Substitutions in a minibinder against YyaQ

The target was the bacterial protein YyaQ: MNQREFLLTHAANQYGISPEYLWEKLPSYAVLRHNNVRAKWFALIANVPKIKLGLKGEGNVEIANFKCIPELVGVLRQDKNILPAYHMNKEHWITVVLDNGIPDDELCQFQLMEESYRLTER

The starting binder was: QLTLEELMRILGASSPRAAMRAVVDMYLAAGYTDDDDDPFDERGARDGDDDLAIIIAELRRRR

Predicted structure:
Amino acid sequence: MNQREFLLTHAANQYGISPEYLWEKLPSYAVLRHNNVRAKWFALIANVPKIKLGLKGEGNVEIANFKCIPELVGVLRQDKNILPAYHMNKEHWITVVLDNGIPDDELCQFQLMEESYRLTER
Amino acid sequence: QLTLEELMRILGASSPRAAMRAVVDMYLAAGYTDDDDDPFDERGARDGDDDLAIIIAELRRRR
């Protein structure tokens, strides 16, 4: 199971949230948003060309965008797998490159998603 | 710029996960709410994000 599938399964099991696919021209783009009145987004999972992210190598990579406390954005971007947010506001979001090696127990994608979920719940 | 290790030391956290949780907990306890109605960075189109205009246009059409 790739990391996209782990994140989607986690969101379904823990939050009761299923992905939304809003763009026919961008079929890999999966939005996770709250079921509440505000319906805020807490994740965007996408398959994107590496060149769009400034990454070396050919082809595409899976990414996940998460909401983040601005004061933490700079700290988190010191991780090699955490980039300035693609598409999203770079002050409040981060981009995580998925399936790029063995997951680090210190900065797990599930926790990054969990904290984004908590920040956007109200 | 603080490192994650320095942040852990300042917060007295035993791990990066605990440090991040502690920071988010402090913001939520202080009444943090997400005021950002539009997550997208419209300046990204000037930075070569060619798909951003397509993304935003489709979202506005669905409103």
């Amino acid at each position: 199971m790739n990391q996209r599938e782990f994140l989607l399964t986690h969101a379904a099991n823990q939050y009761g949230i299923s992905p939304e696919y809003l763009w026919e021209k961008l079929p890999s783009y999966a939005v996770l948003r709250h079921n509440n009145v505000r319906a805020k987004w807490f994740a965007l999972i996408a398959n994107v060309p590496k060149i769009k992210l400034g990454l070396k190598g050919e082809g595409n990579v899976e990414i996940a965008n998460f909401k983040c406390i601005p004061e933490l954005v700079g700290v988190l971007r010191q991780d090699k797998n955490i980039l300035p947010a693609y598409h999203m506001n770079k002050e409040h979001w981060i981009t995580v490159v998925l399936d790029n090696g063995i997951p680090d127990d210190e900065l797990c994608q599930f926790q990054l998603m969990e904290e984004s979920y908590r920040l956007t719940e109200r | 710029q603080l490192t994650l290790e320095e942040l852990m030391r300042i917060l007295g956290a035993s791990s990066p996960r605990a440090a991040m949780r502690a920071v988010v907990d402090m913001y939520l306890a202080a009444g943090y709410t997400d005021d950002d109605d539009d997550p997208f960075d419209e300046r990204g189109a000037r930075d070569g994000d060619d798909d951003l205009a397509i993304i935003i246009a489709e979202l506005r059409r669905r409103r």

All structures and binding effects described here were predicted by computation, and none was measured.

1. The first candidate changed the binder's Leu2 to Trp, Pro16 to Lys and Phe40 to His. On the target, Leu2 had touched Gln78, Pro16 had touched Glu106, and the loop residue Phe40 had nestled among Trp23, Trp41, His87 and Met88. Taken together, these substitutions appeared to disfavor predicted binding. Lys16 added target Leu107, but His40 only grazed the surface and left both tryptophans, which probably suited a more hydrophobic ring.

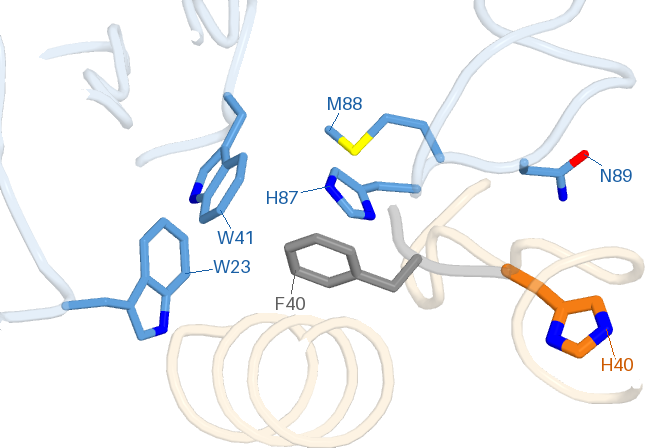
Phe40 to His, with the old side chain gray, the new one orange, and target Trp23, Trp41, His87 and Met88 blue. Throughout, dashed lines are the polar contacts of just the one model drawn; only those that persist from model to model count as bonds in the text.

2. With the starting binder still the parent, this candidate changed Val24 to Lys and Asp37 to Gln. Val24, in helix 2, had rested on target Glu115 and Leu119, while Asp37 had paired with target Lys40. The resulting binder was predicted to stick far worse than the parent. No reliable bound arrangement emerged, but a long, charged lysine plausibly fitted badly where valine had packed.

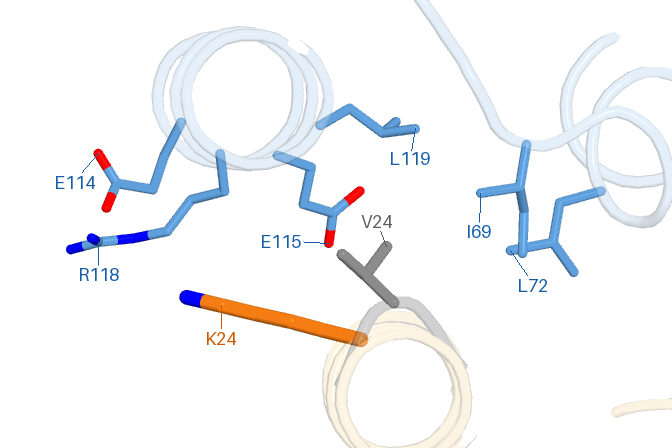
Val24 to Lys, near target Ile69, Leu72, Glu115 and Leu119.

3. Next came Leu7 to Tyr, Arg21 to Tyr and Val24 to Ala. Leu7 had brushed target Leu72 and Val75, Arg21 had formed a salt bridge with target Glu115, and Val24 had packed alongside. Their computed effect was to weaken binding greatly. The complex could not be placed with confidence; losing both the charge pair and valine's bulk may have unseated helix 2.

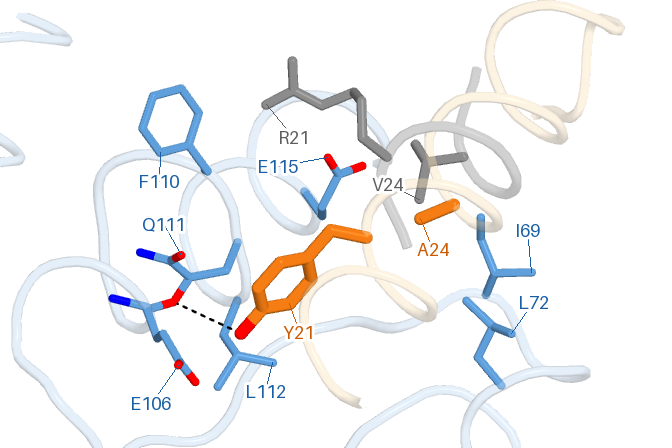
Arg21 to Tyr and Val24 to Ala, near target Leu72, Gln111 and Glu115.

4. This candidate changed Val23 to Phe and Asp49 to Phe. Val23 had lain against target Leu72, and Asp49 had touched target Tyr86 and hydrogen-bonded to His87. In the prediction, this sequence bound much more loosely. Its position on the target was uncertain. Phenylalanine could not supply aspartate's hydrogen bond, and may have been too large at position 23.

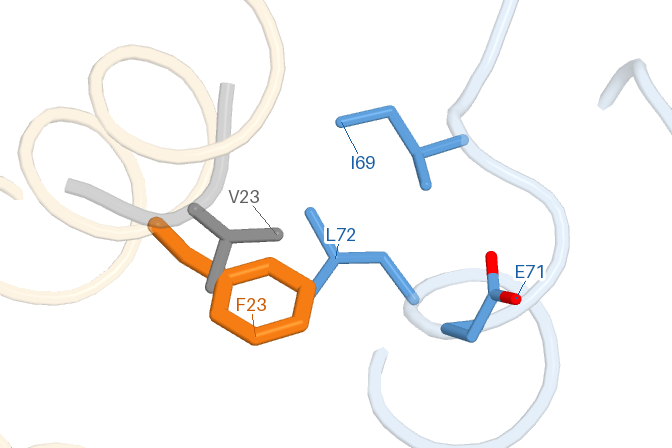
Val23 to Phe, near target Ile69, Glu71 and Leu72.

5. Val24 to Ser came with Tyr27 to Val and Arg62 to Val. On the target, Val24 had covered Glu115 and Leu119, Tyr27 had met Ile69 and Glu71, and Arg62 had hydrogen-bonded to the Leu22 backbone. As a group, the substitutions appeared to disfavor modelled binding. Ser24 hydrogen-bonded to target Glu115 and Arg118, Val27 kept only Ile69, and Val62 lost contact. The new polar bonds apparently did not repay what was lost.

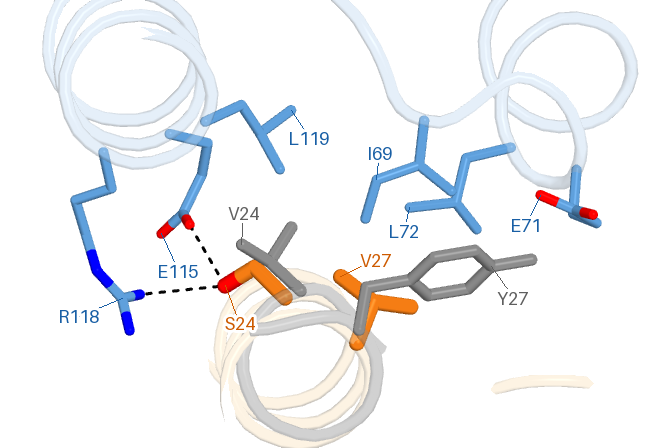
Val24 to Ser and Tyr27 to Val, near target Ile69, Glu71, Glu115 and Arg118.

6. The next substitutions were Leu7 to Ile, Asp41 to Asn and Asp49 to Ala. Leu7 had hardly reached the target; both aspartates had hydrogen-bonded to target His87, and Asp41 had also paired with Lys90. This binder was expected to stick less well than the parent. Ile7 met target Val75 and Asn41 met Asn89, but the aspartates' bonds vanished. That probably loosened the loop, although binder Asp47 took over the pairing with Lys90.

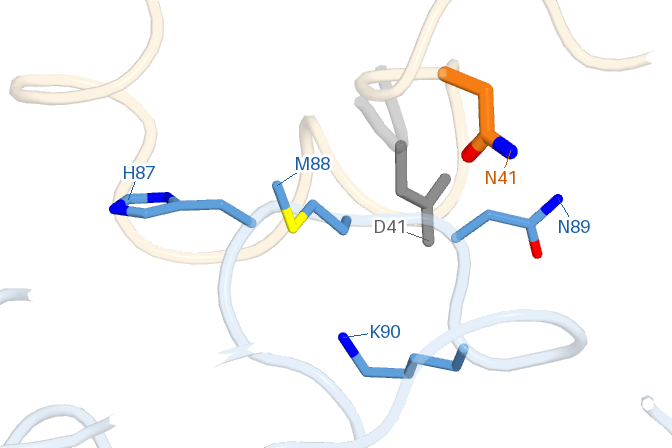
Asp41 to Asn, near target His87, Asn89 and Lys90.

7. This candidate changed Leu4 to Ile and Ile55 to Met. Leu4 had touched target Val75, while Ile55, in helix 4, had sat among target Trp23, Leu26, Tyr29 and His87. What the pair did to predicted binding was strengthen it, and the candidate became the parent. Both residues kept the same partners, so the contacts did not explain the gain. Flexible methionine may have fitted the aromatic patch more comfortably.

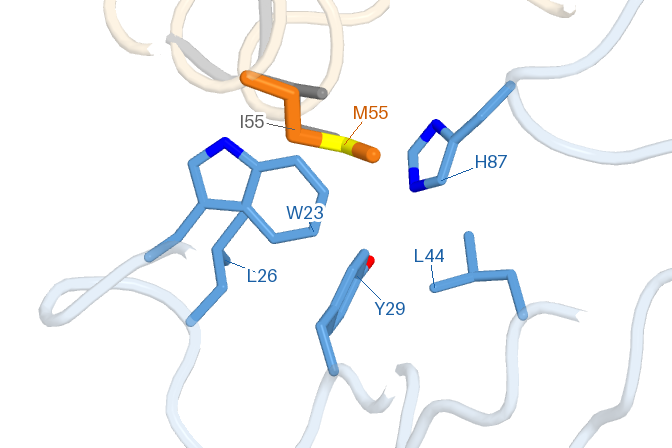
Ile55 to Met, among target Trp23, Leu26, Tyr29 and His87.

8. Asp36 to Glu came with Arg43 to Glu and Ile54 to Leu. The loop residue Asp36 had made a backbone hydrogen bond with target Lys40, Arg43 had lacked a lasting partner, and Ile54 had skimmed target Trp23 and Lys25. The new sequence was computed to bind more tightly and was carried forward. Glu36 kept the backbone bond and, on the target, added a salt bridge to Lys67, a hydrogen bond to Trp93 and contact with His92. Its longer reach probably helped, though Leu54 also settled against target Lys25.

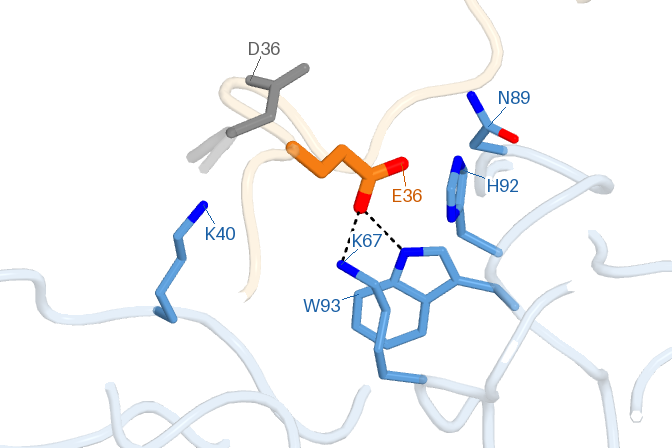
Asp36 to Glu, near target Lys40, Lys67, His92 and Trp93.

9. Then came Thr3 to Ser, Pro16 to Leu and Met55 to Leu. Thr3 had grazed target Val75 and Gln78, Pro16 had made no persistent contact in this parent, and Met55 had occupied the patch around target Trp23. Taken as a set, these appeared to disfavor computed binding. Leu16 reached target Leu76 and Leu55 kept methionine's partners, leaving no clear explanation in the contacts.

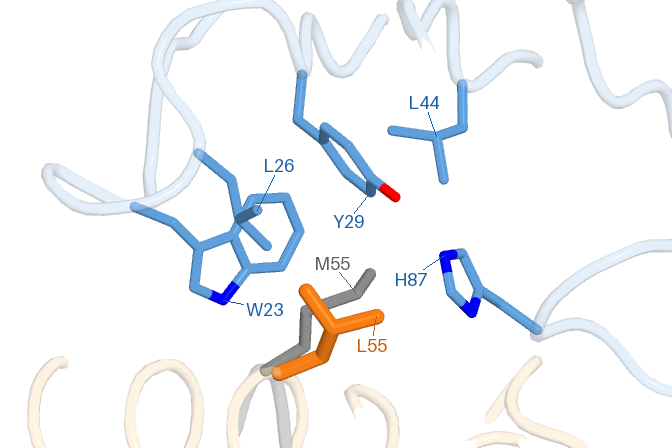
Met55 to Leu, among target Trp23, Leu26, Tyr29 and His87.

10. This candidate changed Leu28 to Glu and Pro39 to Asn. Leu28 had leaned on target Arg118, and Pro39 on target Trp41, Met88 and Trp93. The binder bearing both was predicted to stick worse than the parent. Yet Glu28 formed a salt bridge with Arg118, and Asn39 retained proline's contacts. The cost may have lain in losing nonpolar surface, or the stiffness that proline gave the loop.

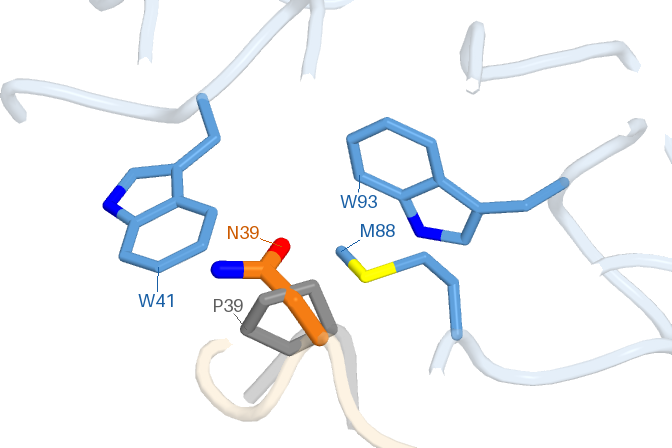
Pro39 to Asn, near target Trp41, Met88 and Trp93.

11. Arg21 to Lys came with Tyr32 to Trp and Phe40 to Lys. On the target, Arg21 had paired with Glu115, Tyr32 had covered Ile69 and Leu119, and Phe40 had touched Trp41. Their modelled effect was to weaken binding sharply. Trp32 kept tyrosine's partners, but Lys40 of the binder disengaged, and Lys21 lost the salt bridge while remaining near positively charged target Arg118. Preserving the charge at position 21 was apparently not enough to preserve the pairing.

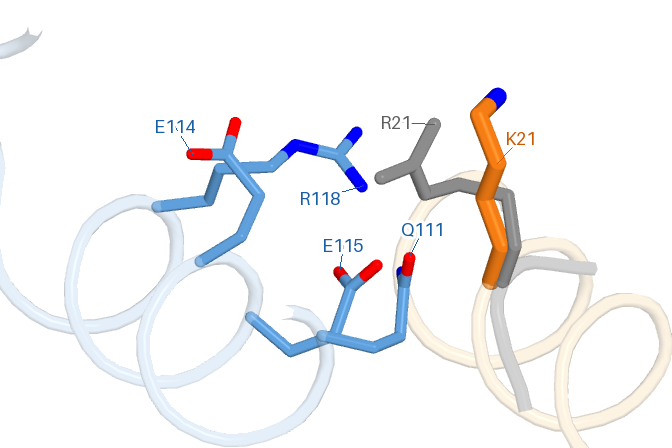
Arg21 to Lys, near target Glu114, Glu115 and Arg118.

12. The next candidate changed Leu28 to Pro, Phe40 to Glu and Leu52 to Ile. These had touched target Arg118, Trp41 and His87, respectively. The sequence was predicted to bind far more loosely, and gave no dependable complex. Proline probably disturbed helix 2, while glutamate would have offered a charge to a tryptophan surface.

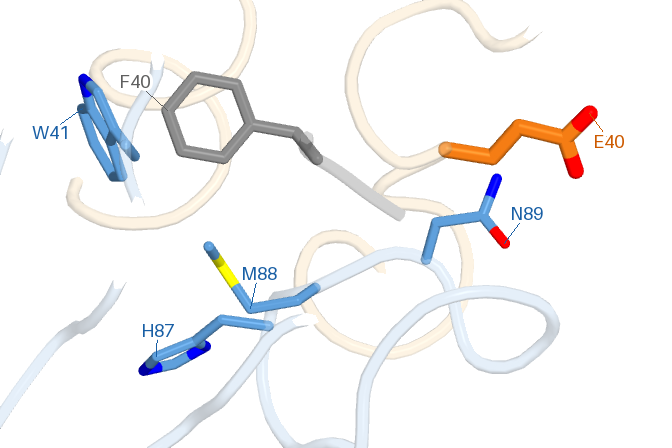
Phe40 to Glu, overlaid on the parent's pose, near target Trp41, His87 and Met88.

13. Here the substitutions were Leu28 to Met, Glu36 to Leu and Leu52 to Met. The leucines had met target Arg118 and His87, and the Glu36 side chain had bonded to target Lys67 and Trp93. Together they appeared to disfavor predicted binding strongly. Met28 made only glancing contact and Met52 stayed on His87. Leu36 lay against target Asn89 and His92 but lost the carboxylate's bonds, which suggested that this site needed an acid.

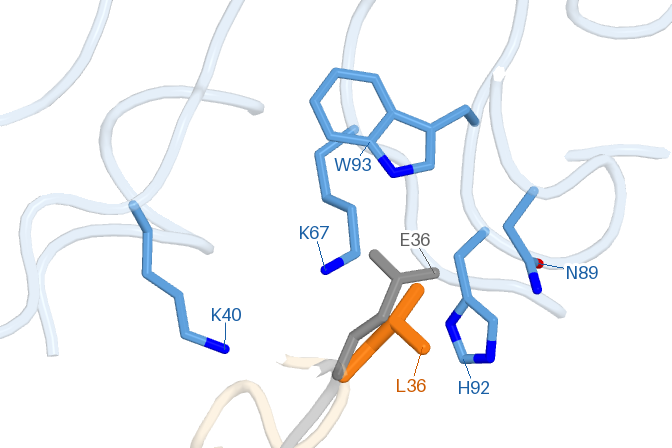
Glu36 to Leu, near target Lys67, Asn89, His92 and Trp93.

14. This candidate combined Val24 to Lys, Pro39 to Glu and Phe40 to Asn. Val24 had packed against target Glu115 and Leu119, and both loop residues against target Trp41. The binder was expected to stick much less well than the parent. No trustworthy arrangement was found, plausibly because two separate nonpolar contacts had turned polar at once.

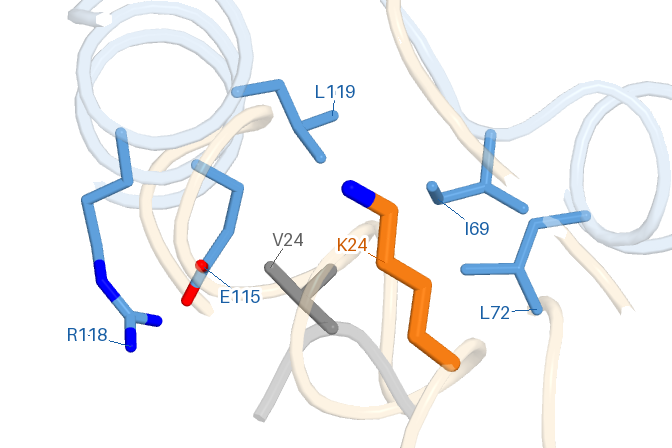
Val24 to Lys, overlaid on the parent's pose, near target Leu72, Glu115 and Leu119.

15. Arg17 to Tyr came with Val24 to Asp and Asp51 to Val. On the target, Arg17 had engaged Gln111, Val24 had met Glu115 and Leu119, and Asp51 had touched Leu26. What these did to computed binding was weaken it. Val51 added target Tyr29 and His87, but Tyr17 lost a backbone hydrogen bond to Gln111, and Asp24 placed a negative charge beside Glu115, where repulsion was likely.

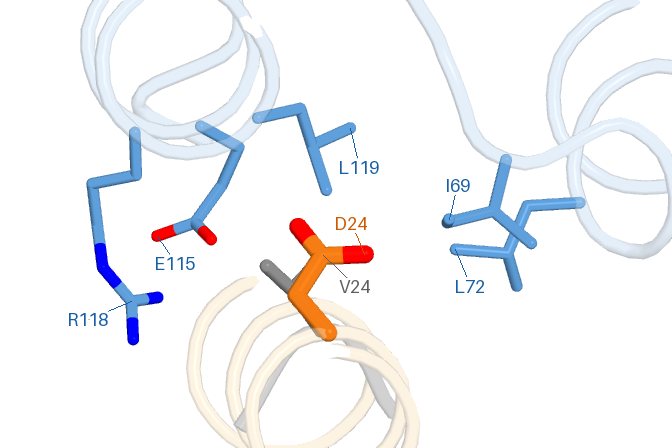
Val24 to Asp, near target Glu115, Arg118 and Leu119.

16. Next were Met20 to Val, Ala30 to Asn and Leu59 to Tyr. Met20 had touched target Leu76, Leu112 and Glu115, Ala30 had lacked a regular partner, and Leu59 had lain on target Leu22, Trp23 and Trp41. This sequence bound more tightly in the prediction and became the parent. Val20 met target Gln111, and Asn30 stayed free. Tyr59 left Trp23 but hydrogen-bonded to target Arg33 and Trp41, so a ring tipped with a hydroxyl seemed to suit this partly polar site.

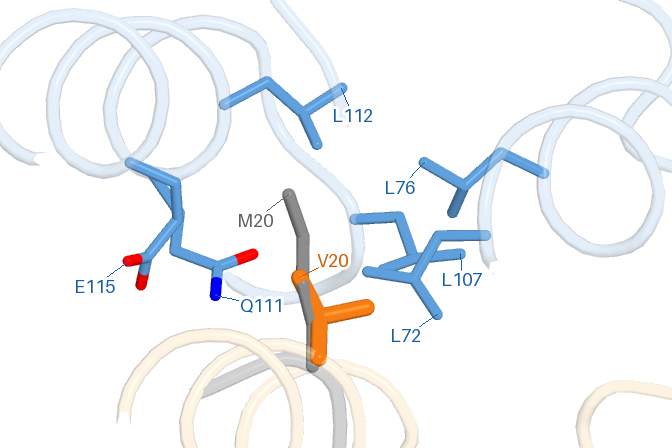
Met20 to Val, near target Leu76, Gln111, Leu112 and Glu115.

17. This candidate changed Leu52 to Val, Glu58 to Met and Tyr59 to Phe, all in helix 4. Leu52 had touched target His87, Glu58 had touched target Trp23, and Tyr59 had made the bonds just described. Taken jointly, the substitutions appeared to disfavor modelled binding. Val52 shifted to target Leu26, Met58 lost contact, and Phe59 packed without hydrogen bonds. This supported a role for the hydroxyl, though binder Asp41 also lost its bonds to target His87 and Lys90.

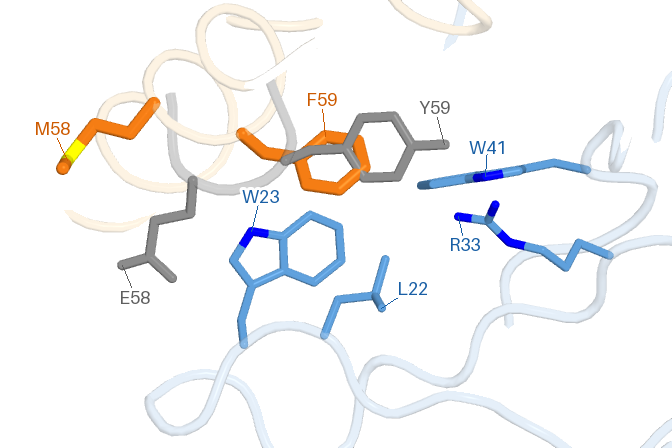
Tyr59 to Phe and Glu58 to Met, near target Leu22, Trp23, Arg33 and Trp41.

18. Arg17 to Ala came with Tyr27 to Ala and Gly44 to Ala. Arg17 had reached target Asp105, Glu106 and Gln111, Tyr27 had met target Ile69 and Glu71, and Gly44 had held no steady contact. The binder bearing these alanines was predicted to stick better than the parent, and replaced it. Ala17 kept only the backbone bond to Gln111, Ala27 kept only Ile69, and Ala44 gained nothing, so contacts did not account for the improvement. Alanine's preference for helices may have steadied the fold.

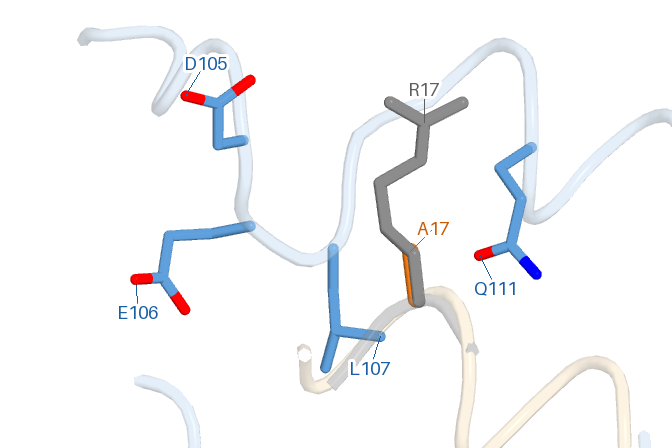
Arg17 to Ala, near target Asp105, Glu106 and Gln111.

19. This candidate changed Asp25 to Asn, Leu52 to Ile and Arg62 to Met. On the target, Asp25 had formed a salt bridge with Arg118, Leu52 had touched His87, and Arg62 had hydrogen-bonded to the Leu22 backbone. Their predicted effect was to weaken binding, so the parent stayed. Each kept its partner, but Asn25 offered only a neutral hydrogen bond and Met62 only packing, and either loss could have mattered.

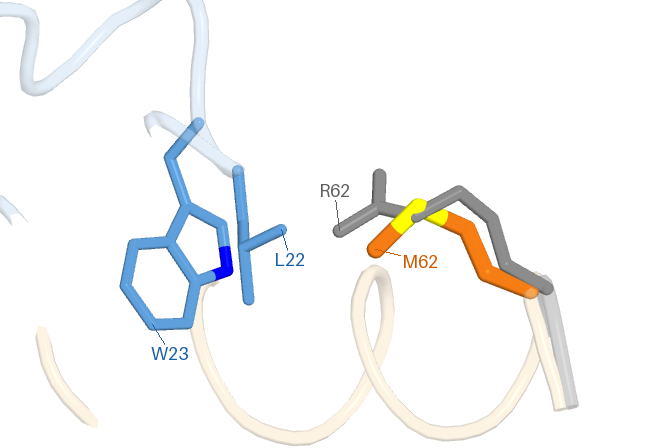
Arg62 to Met, near target Leu22 and Trp23.

The best design was candidate 18, which also carried the substitutions of candidates 7, 8 and 16 and was predicted to bind far better than the starting binder. Its sequence was: QLTIEELMRILGASSPAAAVRAVVDMALANGYTDDEDDPFDEEAARDGDDDLALMIAEYRRRR

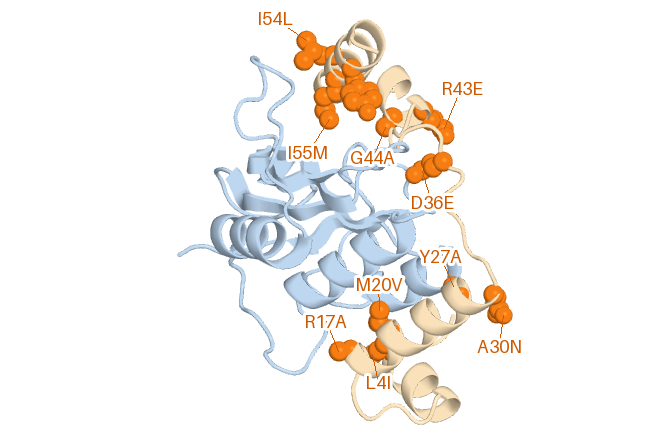
The final complex, with the target pale blue, the binder pale orange, and side chains that differ from the start as orange spheres.

Because substitutions always came in groups, the preference at any one position remained an inference. Along binder helix 2, the predictions favored compact, nonpolar Val23 and Val24 against target Leu72 and Leu119, with Arg21 and Asp25 pairing with target Glu115 and Arg118, and Leu28 packing alongside. Alanine sufficed at positions 17 and 27.

In the binder's loops, they favored the longer acid Glu36 beside target Lys67 and Trp93, nonpolar Pro39 and Phe40 on target Trp41, and Asp41 and Asp49 around target His87 and Lys90. In helix 4, they favored Leu52 on target His87, flexible Met55 in the aromatic patch, and hydrogen-bonding Tyr59 and Arg62 toward target Arg33 and Leu22. They argued against polar or charged residues at binder positions 24, 39 and 40, a bulky ring at 23, proline within helix 2, and removing the acids that met the target's basic side chains.